# Substitutions in a minibinder for ribosomal protein bS18

The target was the bacterial small ribosomal subunit protein bS18.

Target sequence: MALKKDKRPKREKRTPVPRNCYFKQTGTKPDYKDVLVLKRFINERGKIIPQKYSGLTAKNQRLLAIEIKKARYMGLLPYTDRHAL

Starting binder sequence: SRVRRMTRRYLNRLGVVGELIMEPVERLDRDLESLSDAEVRRLLRRIRKRMRVYREIVREFREFIRRAEAQ

This is the structural model for those sequences.
């Protein structure tokens, strides 16, 4: 079961690797007024990208969710698709 | 550069929210006589909310400009 792991026999970039937290790297904070930025963390189905894939710090992931909720309330983003059918 | 990045950020904010304001404005301008009163009120409320956001962006942008000039 437990095997030696040298699971990098090939150097291809199979999956996007998050570099760093977008907000730390850019020196910005999640902000409901930054609609284009918030859209980067919402997939085509309107779901917020989980932290596992966003590469954000835990703090910024929480703040992002709050700001997206604010943006939806202010009418800047469409309703979430969490209730999508 | 950070100044250049922040400037682009504000330009993007203004542009996107400005377009979001114009969507219901244009719909009202074209369809006012065919829309129900309820639909008109909803569109006006949407405009008001988005204009409030736009005003905040302008306020922040003016402070950014003032700060950059005080250098």

All structures and outcomes described here were predicted by computation, and none was measured in an experiment.

## Step 1: R48->N

Binder residue R48, in helix 2, made no lasting contact with the target. Replacing it with asparagine was predicted to be neutral, so the starting design remained the baseline. N48 did not engage the target either, which probably explains why the loss of length and charge mattered little.

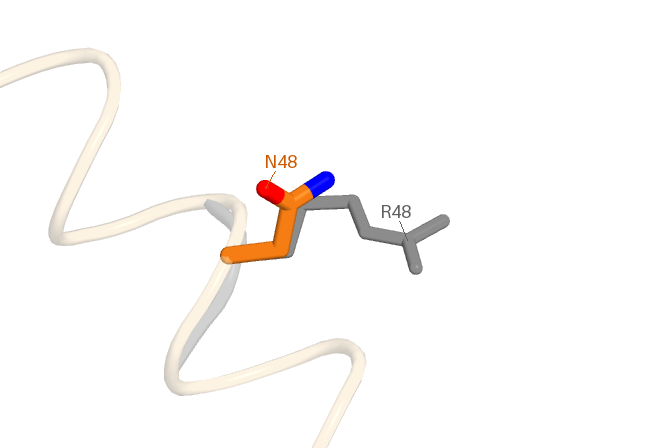
R48->N, with the old side chain in gray and the new one in orange; target residues, blue in close-ups, are too distant to be drawn here. Each close-up shows one of several predicted models, with close polar atoms joined by dashes; a bond that most other predictions lack is treated as absent in the text.

## Step 2: N12->F/V53->E

N12 in helix 1 had no steady partner, whereas V53 in helix 2 nestled among target residues Y32, K33, M74 and L76. Predicted binding was greatly reduced, and the pair was dropped. The variant could not be placed reliably on the target. Burying a carboxylate among largely nonpolar groups was a likely cause, although a contribution from F12 could not be excluded.

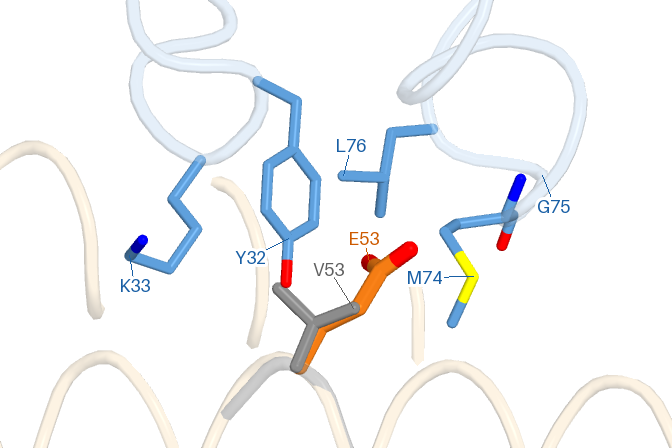
V53->E, overlaid on the earlier design's pose, with target Y32, K33, M74, G75 and L76.

## Step 3: R5->E/V53->I

R5 in helix 1 donated a hydrogen bond to the backbone of target T26, and V53 occupied the patch around target Y32 and M74. This variant was predicted to bind far more weakly and was set aside. Its binding mode was uncertain. Isoleucine's extra carbon may have crowded a snug site, or E5 may have been repelled by the target's acidic loop residues.

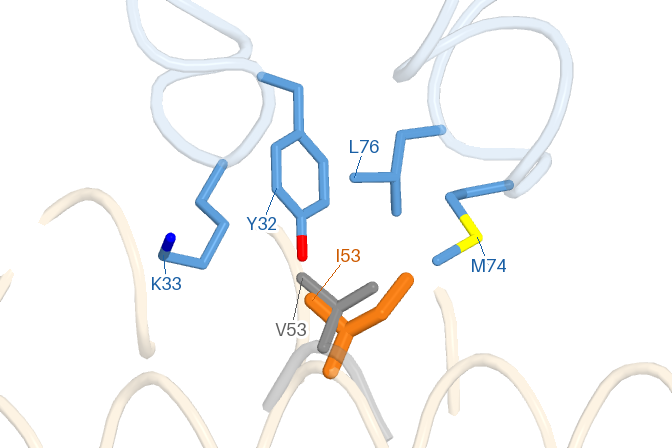
V53->I among target Y32, K33, M74 and L76.

## Step 4: R13->D/K49->R

R13 in helix 1 formed salt bridges with target D31 and D34 and lay against target K33 and D34. K49 in helix 2 hydrogen-bonded to the target's Y73 backbone and rested on its M74. Together the substitutions were predicted to be strongly deleterious, leaving the baseline in place. No dependable complex emerged. An aspartate facing two target aspartates would plausibly turn attraction into repulsion, though this step alone could not apportion the loss.

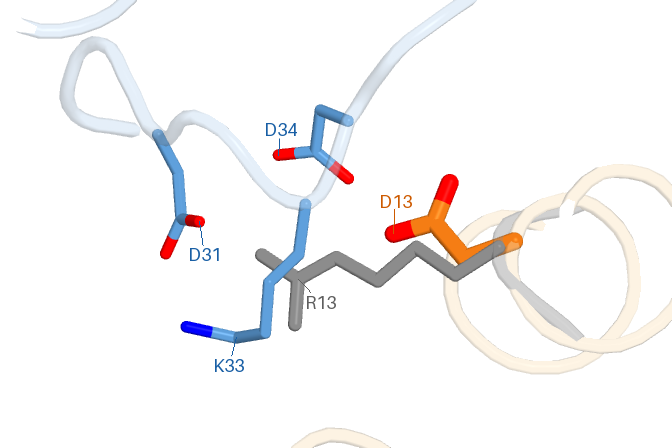
R13->D, superposed on the earlier design's pose, beside target D31, K33 and D34.

## Step 5: R13->L

R13, the partner of target D31 and D34, was next changed on its own. With leucine there, predicted binding fell sharply, and the substitution was discarded. The binder no longer had a well-defined position on the target. Leucine can form neither salt bridges nor side-chain hydrogen bonds, so it probably made a poor neighbor for this charged loop.

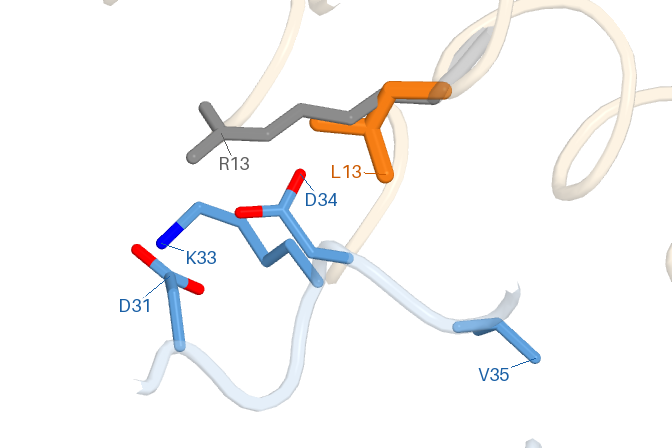
R13->L, laid onto the earlier design's pose, with target D31, K33, D34 and V35.

## Step 6: K49->R

K49, which reached the target's Y73 backbone and M74, became arginine with no accompanying change. Predicted binding was essentially unchanged, and lysine stayed. R49 only grazed those two residues, yet another long, positive side chain seemed an adequate replacement. That pointed to R13->D as the main source of the loss in step 4.

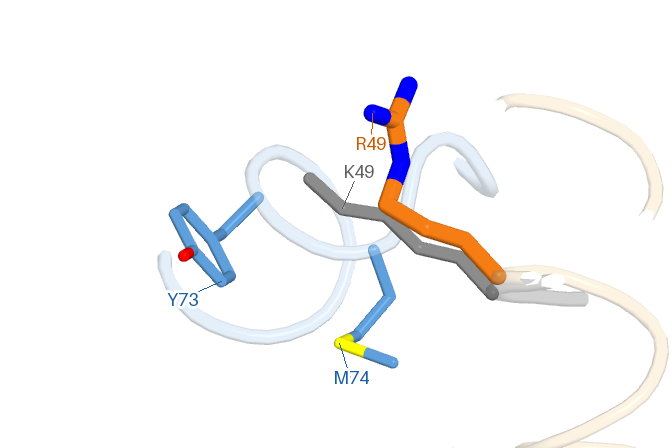
K49->R next to target Y73 and M74.

## Step 7: R5->K/R46->L

R5 hydrogen-bonded to the backbone of target T26, while R46 in helix 2 had no persistent contact. The variant was predicted to bind more tightly and became the baseline, carrying both substitutions forward. K5 gave up the hydrogen bond, and L46 just brushed target G75. These contacts did not readily explain the gain. Leucine may have suited the edge of the nonpolar patch, but the pair did not separate the two effects.

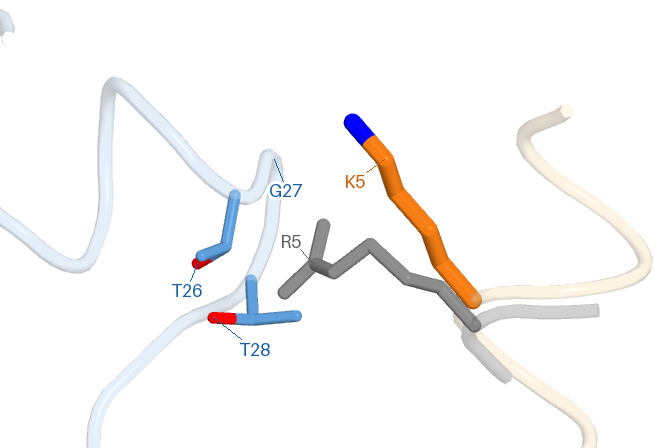
R5->K near target T26, G27 and T28.

## Step 8: R13->N/R67->E

R13 bridged to target D31 and D34 but also sat close to the positive charge of target K33. R67 in helix 2 had no stable target contact. Predicted binding improved, and both substitutions entered the baseline.

N13 lay against target D34 and hydrogen-bonded to it. Meanwhile, binder R9 gained a salt bridge with target D31 and lost its contact with target T28. A neutral amide may have satisfied the loop without repelling its lysine, whereas aspartate had brought a conflicting charge and leucine no polar group. E67 could also have contributed, perhaps by offsetting the binder's abundant positive charge.

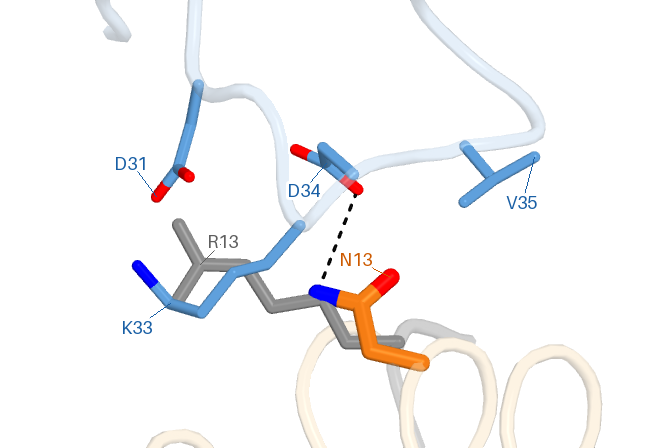
R13->N with target D31, K33, D34 and V35.

## Step 9: L20->Y/R52->Y

L20 in helix 1 leaned on target L76, and R52 in helix 2 skimmed target M74. The two tyrosines were predicted to be neutral together and were not adopted. Y20 contacted target V35 and L76 and hydrogen-bonded to target K39, while Y52 settled against target M74. Binder R9, however, stopped packing against target D34. Gains and losses may have cancelled, a reminder that added contacts need not improve predicted binding.

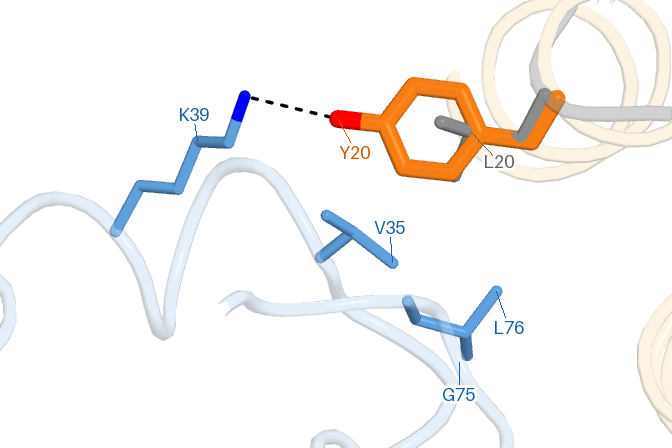
L20->Y alongside target V35, K39, G75 and L76.

## Step 10: K49->R/R50->Y

These helix 2 neighbors both hydrogen-bonded to the target backbone, K49 at Y73 and R50 at G75. Changing both was predicted to be highly deleterious, and the baseline was kept. The modelled arrangement was too uncertain to assign contacts. Because K49->R had been tolerated in the starting design, suspicion fell on Y50, whose rigid ring may have failed to reproduce arginine's flexible reach to the backbone.

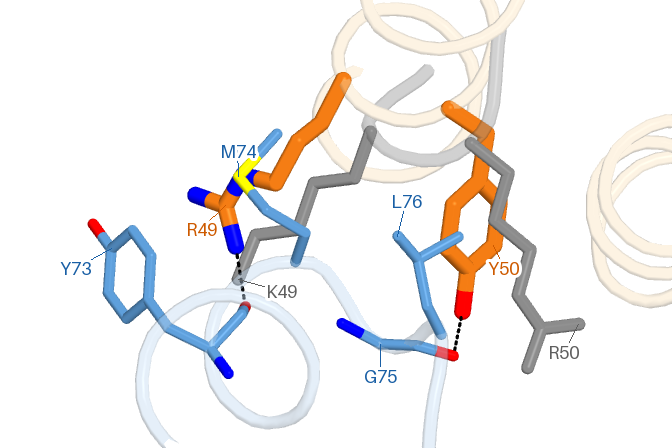
K49->R/R50->Y facing target Y73, M74, G75 and L76.

## Step 11: V16->Y/V53->N

V16 in helix 1 sat against the target's helical residues V35 and L36, and V53 against its Y32, K33, M74 and L76. Much weaker binding was predicted, so both valines were retained. No convincing placement was found for the variant. Tyrosine could have been too bulky at the first site, asparagine too polar at the second, or both.

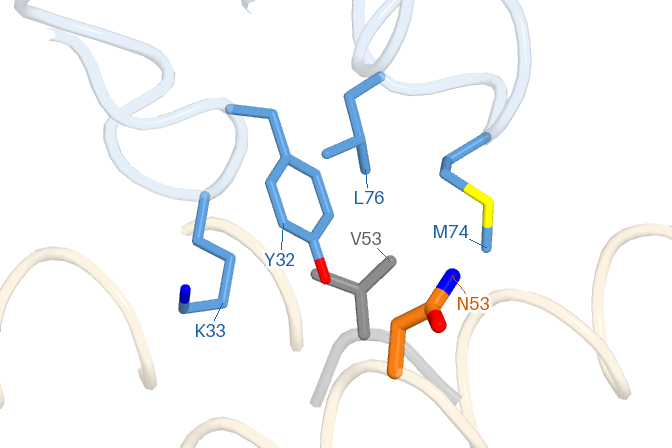
V53->N, overlaid on the earlier design's pose, amid target Y32, K33, M74 and L76.

## Step 12: N13->L/E60->A

N13 hydrogen-bonded to target D34. E60 in helix 2 formed a salt bridge with target K33, though it also lay near the like charge of target D31. The pair severely reduced predicted binding and was rejected. The complex could not be modelled with confidence. Both substitutions removed polar groups facing the charged loop, and since leucine at position 13 had sufficed for a large loss in step 5, the cost of A60 remained unknown.

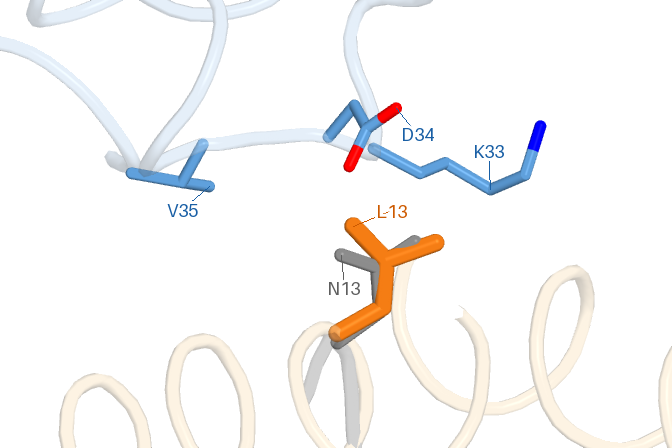
N13->L, superposed on the earlier design's pose, with target K33, D34 and V35.

## Step 13: V53->Y/E60->Q

V53 filled the space by target Y32, K33, M74 and L76, and E60 paired with that same lysine. The resulting design was predicted to bind much more weakly and was not pursued. Its position on the target was unresolved. An aromatic ring may have overfilled the valine's site, while glutamine lacked the charge needed for the salt bridge.

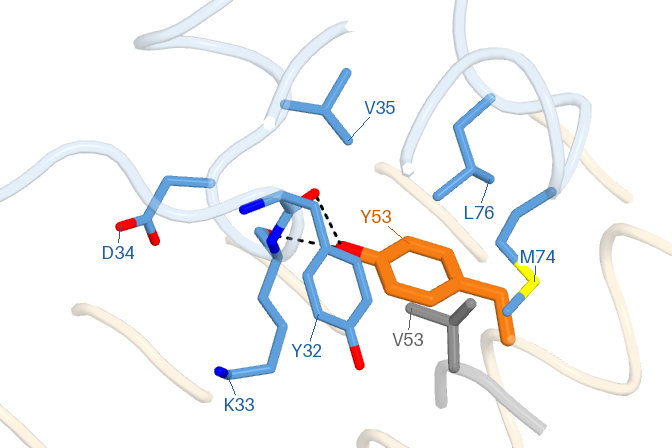
V53->Y with target Y32, K33, D34, V35, M74 and L76.

## Step 14: L46->E/R50->M

Both helix 2 residues faced target G75, with L46 touching it lightly and R50 bonding to its backbone. Predicted binding dropped steeply, and the baseline stood. E46 found no steady partner, and M50 made only glancing contact with target M74, G75 and L76. New packing of binder V17 against target L76, and of binder K49 against target Y73, did not compensate. As in step 10, losing arginine's hydrogen bond was a plausible cause, though E46 may have shared the blame.

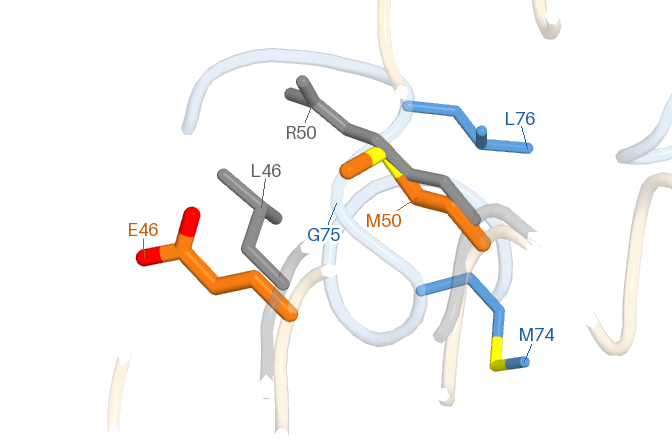
L46->E/R50->M beside target M74, G75 and L76.

## Step 15: K5->R

K5 in helix 1, which had no regular target contact, was returned to arginine. The reversal was predicted to be neutral, and K5 remained in the baseline. R5 did not recover its hydrogen bond to target T26. The two residues seemed interchangeable here, suggesting that the gain in step 7 owed more to R46->L, although the background had since changed.

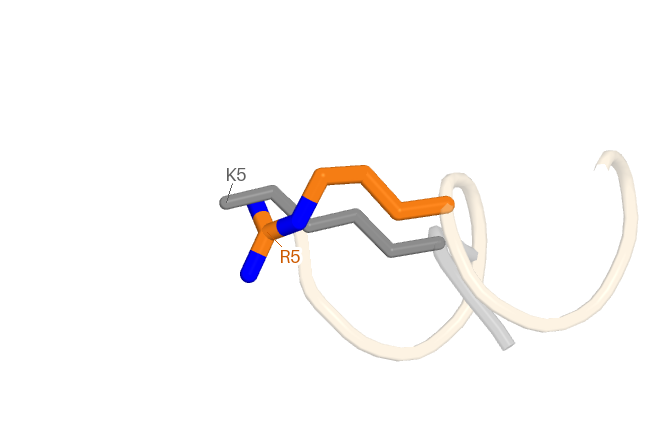
K5->R, with no target residue near enough to be drawn.

## Step 16: R52->M

R52 in helix 2, in marginal contact with target M74, was replaced by methionine. This single substitution was predicted to be beneficial and joined the baseline. M52 touched target M74 just as lightly, so the contacts offered no clear explanation. A flexible, uncharged side chain may have suited the rim of the nonpolar patch, or eased repulsion from a target rich in positive charge.

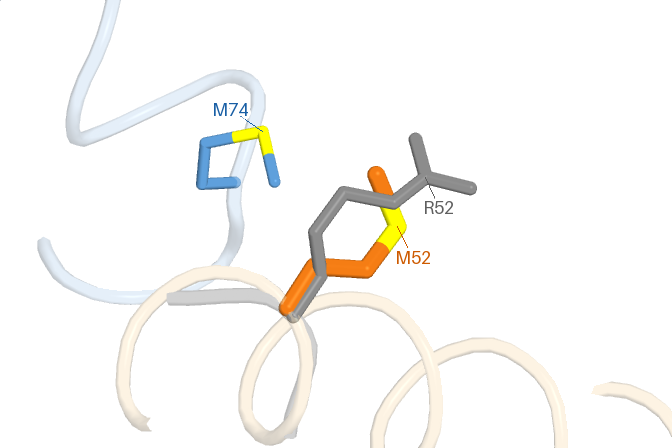
R52->M next to target M74.

## Step 17: L20->F/I57->V

L20 in helix 1 rested on target L76, and I57 in helix 2 on target K33. The variant was predicted to bind far more weakly, and neither change was kept. F20 contacted target V35 as well as L76, and V57 still met target K33, so the contacts did not account for the loss. An aromatic residue at position 20 had been tolerated in step 9, hinting that the shorter V57 was costly, but that tyrosine had a hydrogen bond and a different companion substitution.

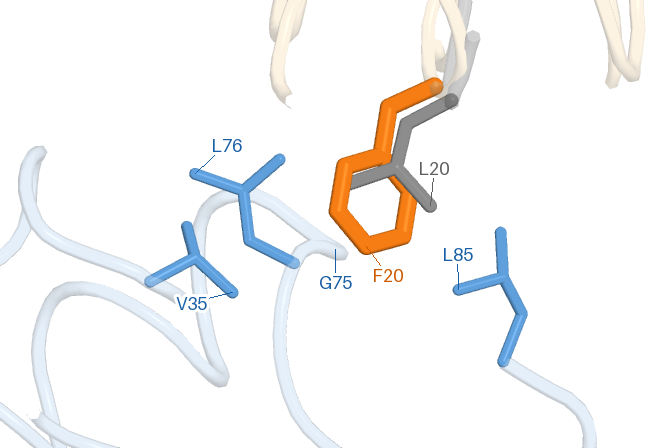
L20->F among target V35, G75, L76 and L85.

## Step 18: N13->Y/V53->N

N13 held target D34 through a hydrogen bond, and V53 sat within the cluster of target Y32, K33, M74 and L76. This combination was predicted to be severely deleterious and was abandoned. It yielded no trustworthy binding geometry. As in step 11, asparagine may have been too polar for position 53, and tyrosine may also have fitted poorly where the small amide had been.

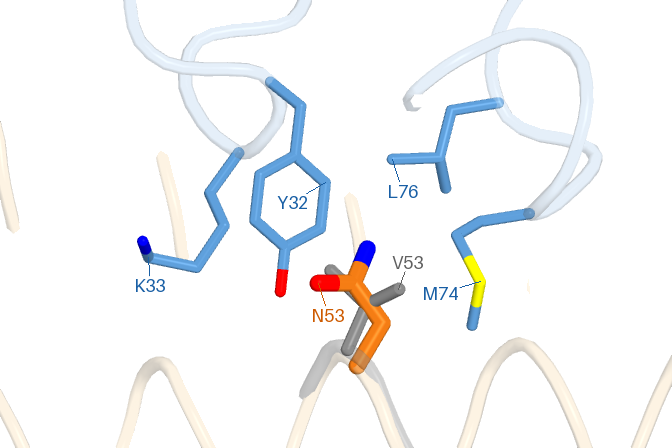
V53->N, laid onto the earlier design's pose, with target Y32, K33, M74 and L76.

## Step 19: R9->S/L46->F

In this baseline, R9 in helix 1 formed a salt bridge with target D34, and L46 in helix 2 lay just within reach of target G75. A large reduction in binding was predicted, so the baseline was unchanged. S9 scarcely reached target D34, and F46 had no lasting contact. Short, uncharged serine could not maintain the salt bridge, a likely reason for the loss, though the effect of F46 was not isolated.

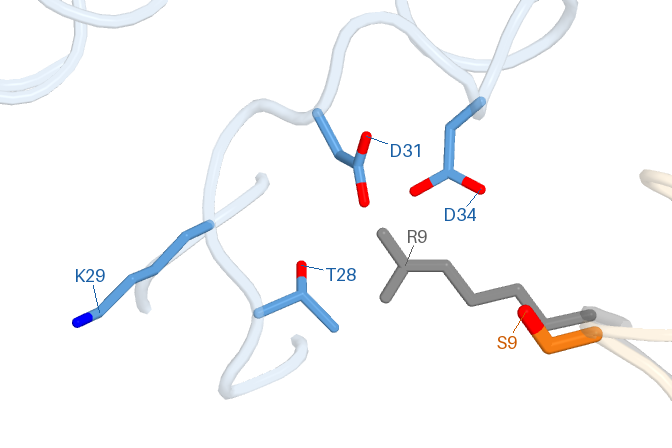
R9->S near target T28, K29, D31 and D34.

## The final design and what the target wants

The best design was the baseline from step 16, carrying R5->K/R13->N/R46->L/R52->M/R67->E. It was predicted to bind far more tightly than the starting design, and its interface was modelled with confidence.

Final binder sequence: SRVRKMTRRYLNNLGVVGELIMEPVERLDRDLESLSDAEVRRLLRLIRKRMMVYREIVREFREFIREAEAQ

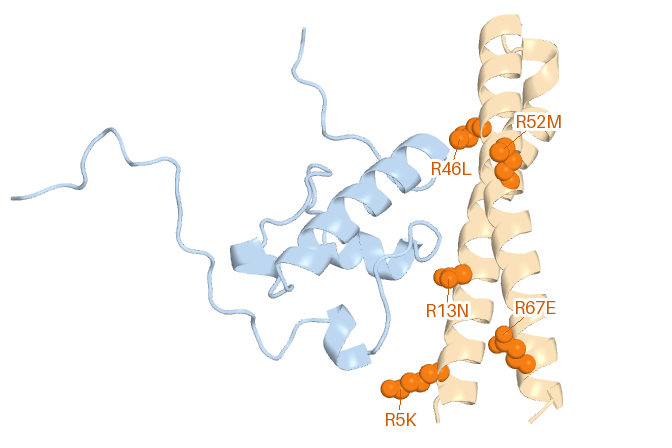
The final complex, with the target in pale blue, the binder in pale orange and the side chains that differ from the start as orange spheres.

The predictions favored a compact nonpolar center. Binder V53 fitted among target Y32, K33, M74 and L76, supported by V16 against target V35 and L36, L20 against target L76, and E56 and I57 against target K33. Every variant that made position 53 larger, polar or charged fared much worse, although each carried a second substitution.

Around that center, they favored polar partners for the target's loops. Binder R9 and the small, neutral N13 engaged target D34, and binder E60 paired with target K33. The long, positive binder residues K49 and R50 reached the target backbone at Y73 and G75, with arginine also tolerated at 49. At the rim, methionine was preferred to arginine at 52, as was leucine, probably, at 46.

The predictions argued against aspartate or leucine at binder position 13. On the weaker evidence of paired substitutions, they also discouraged replacing R9, R50 or V53, enlarging V16, shortening I57 and neutralizing E60.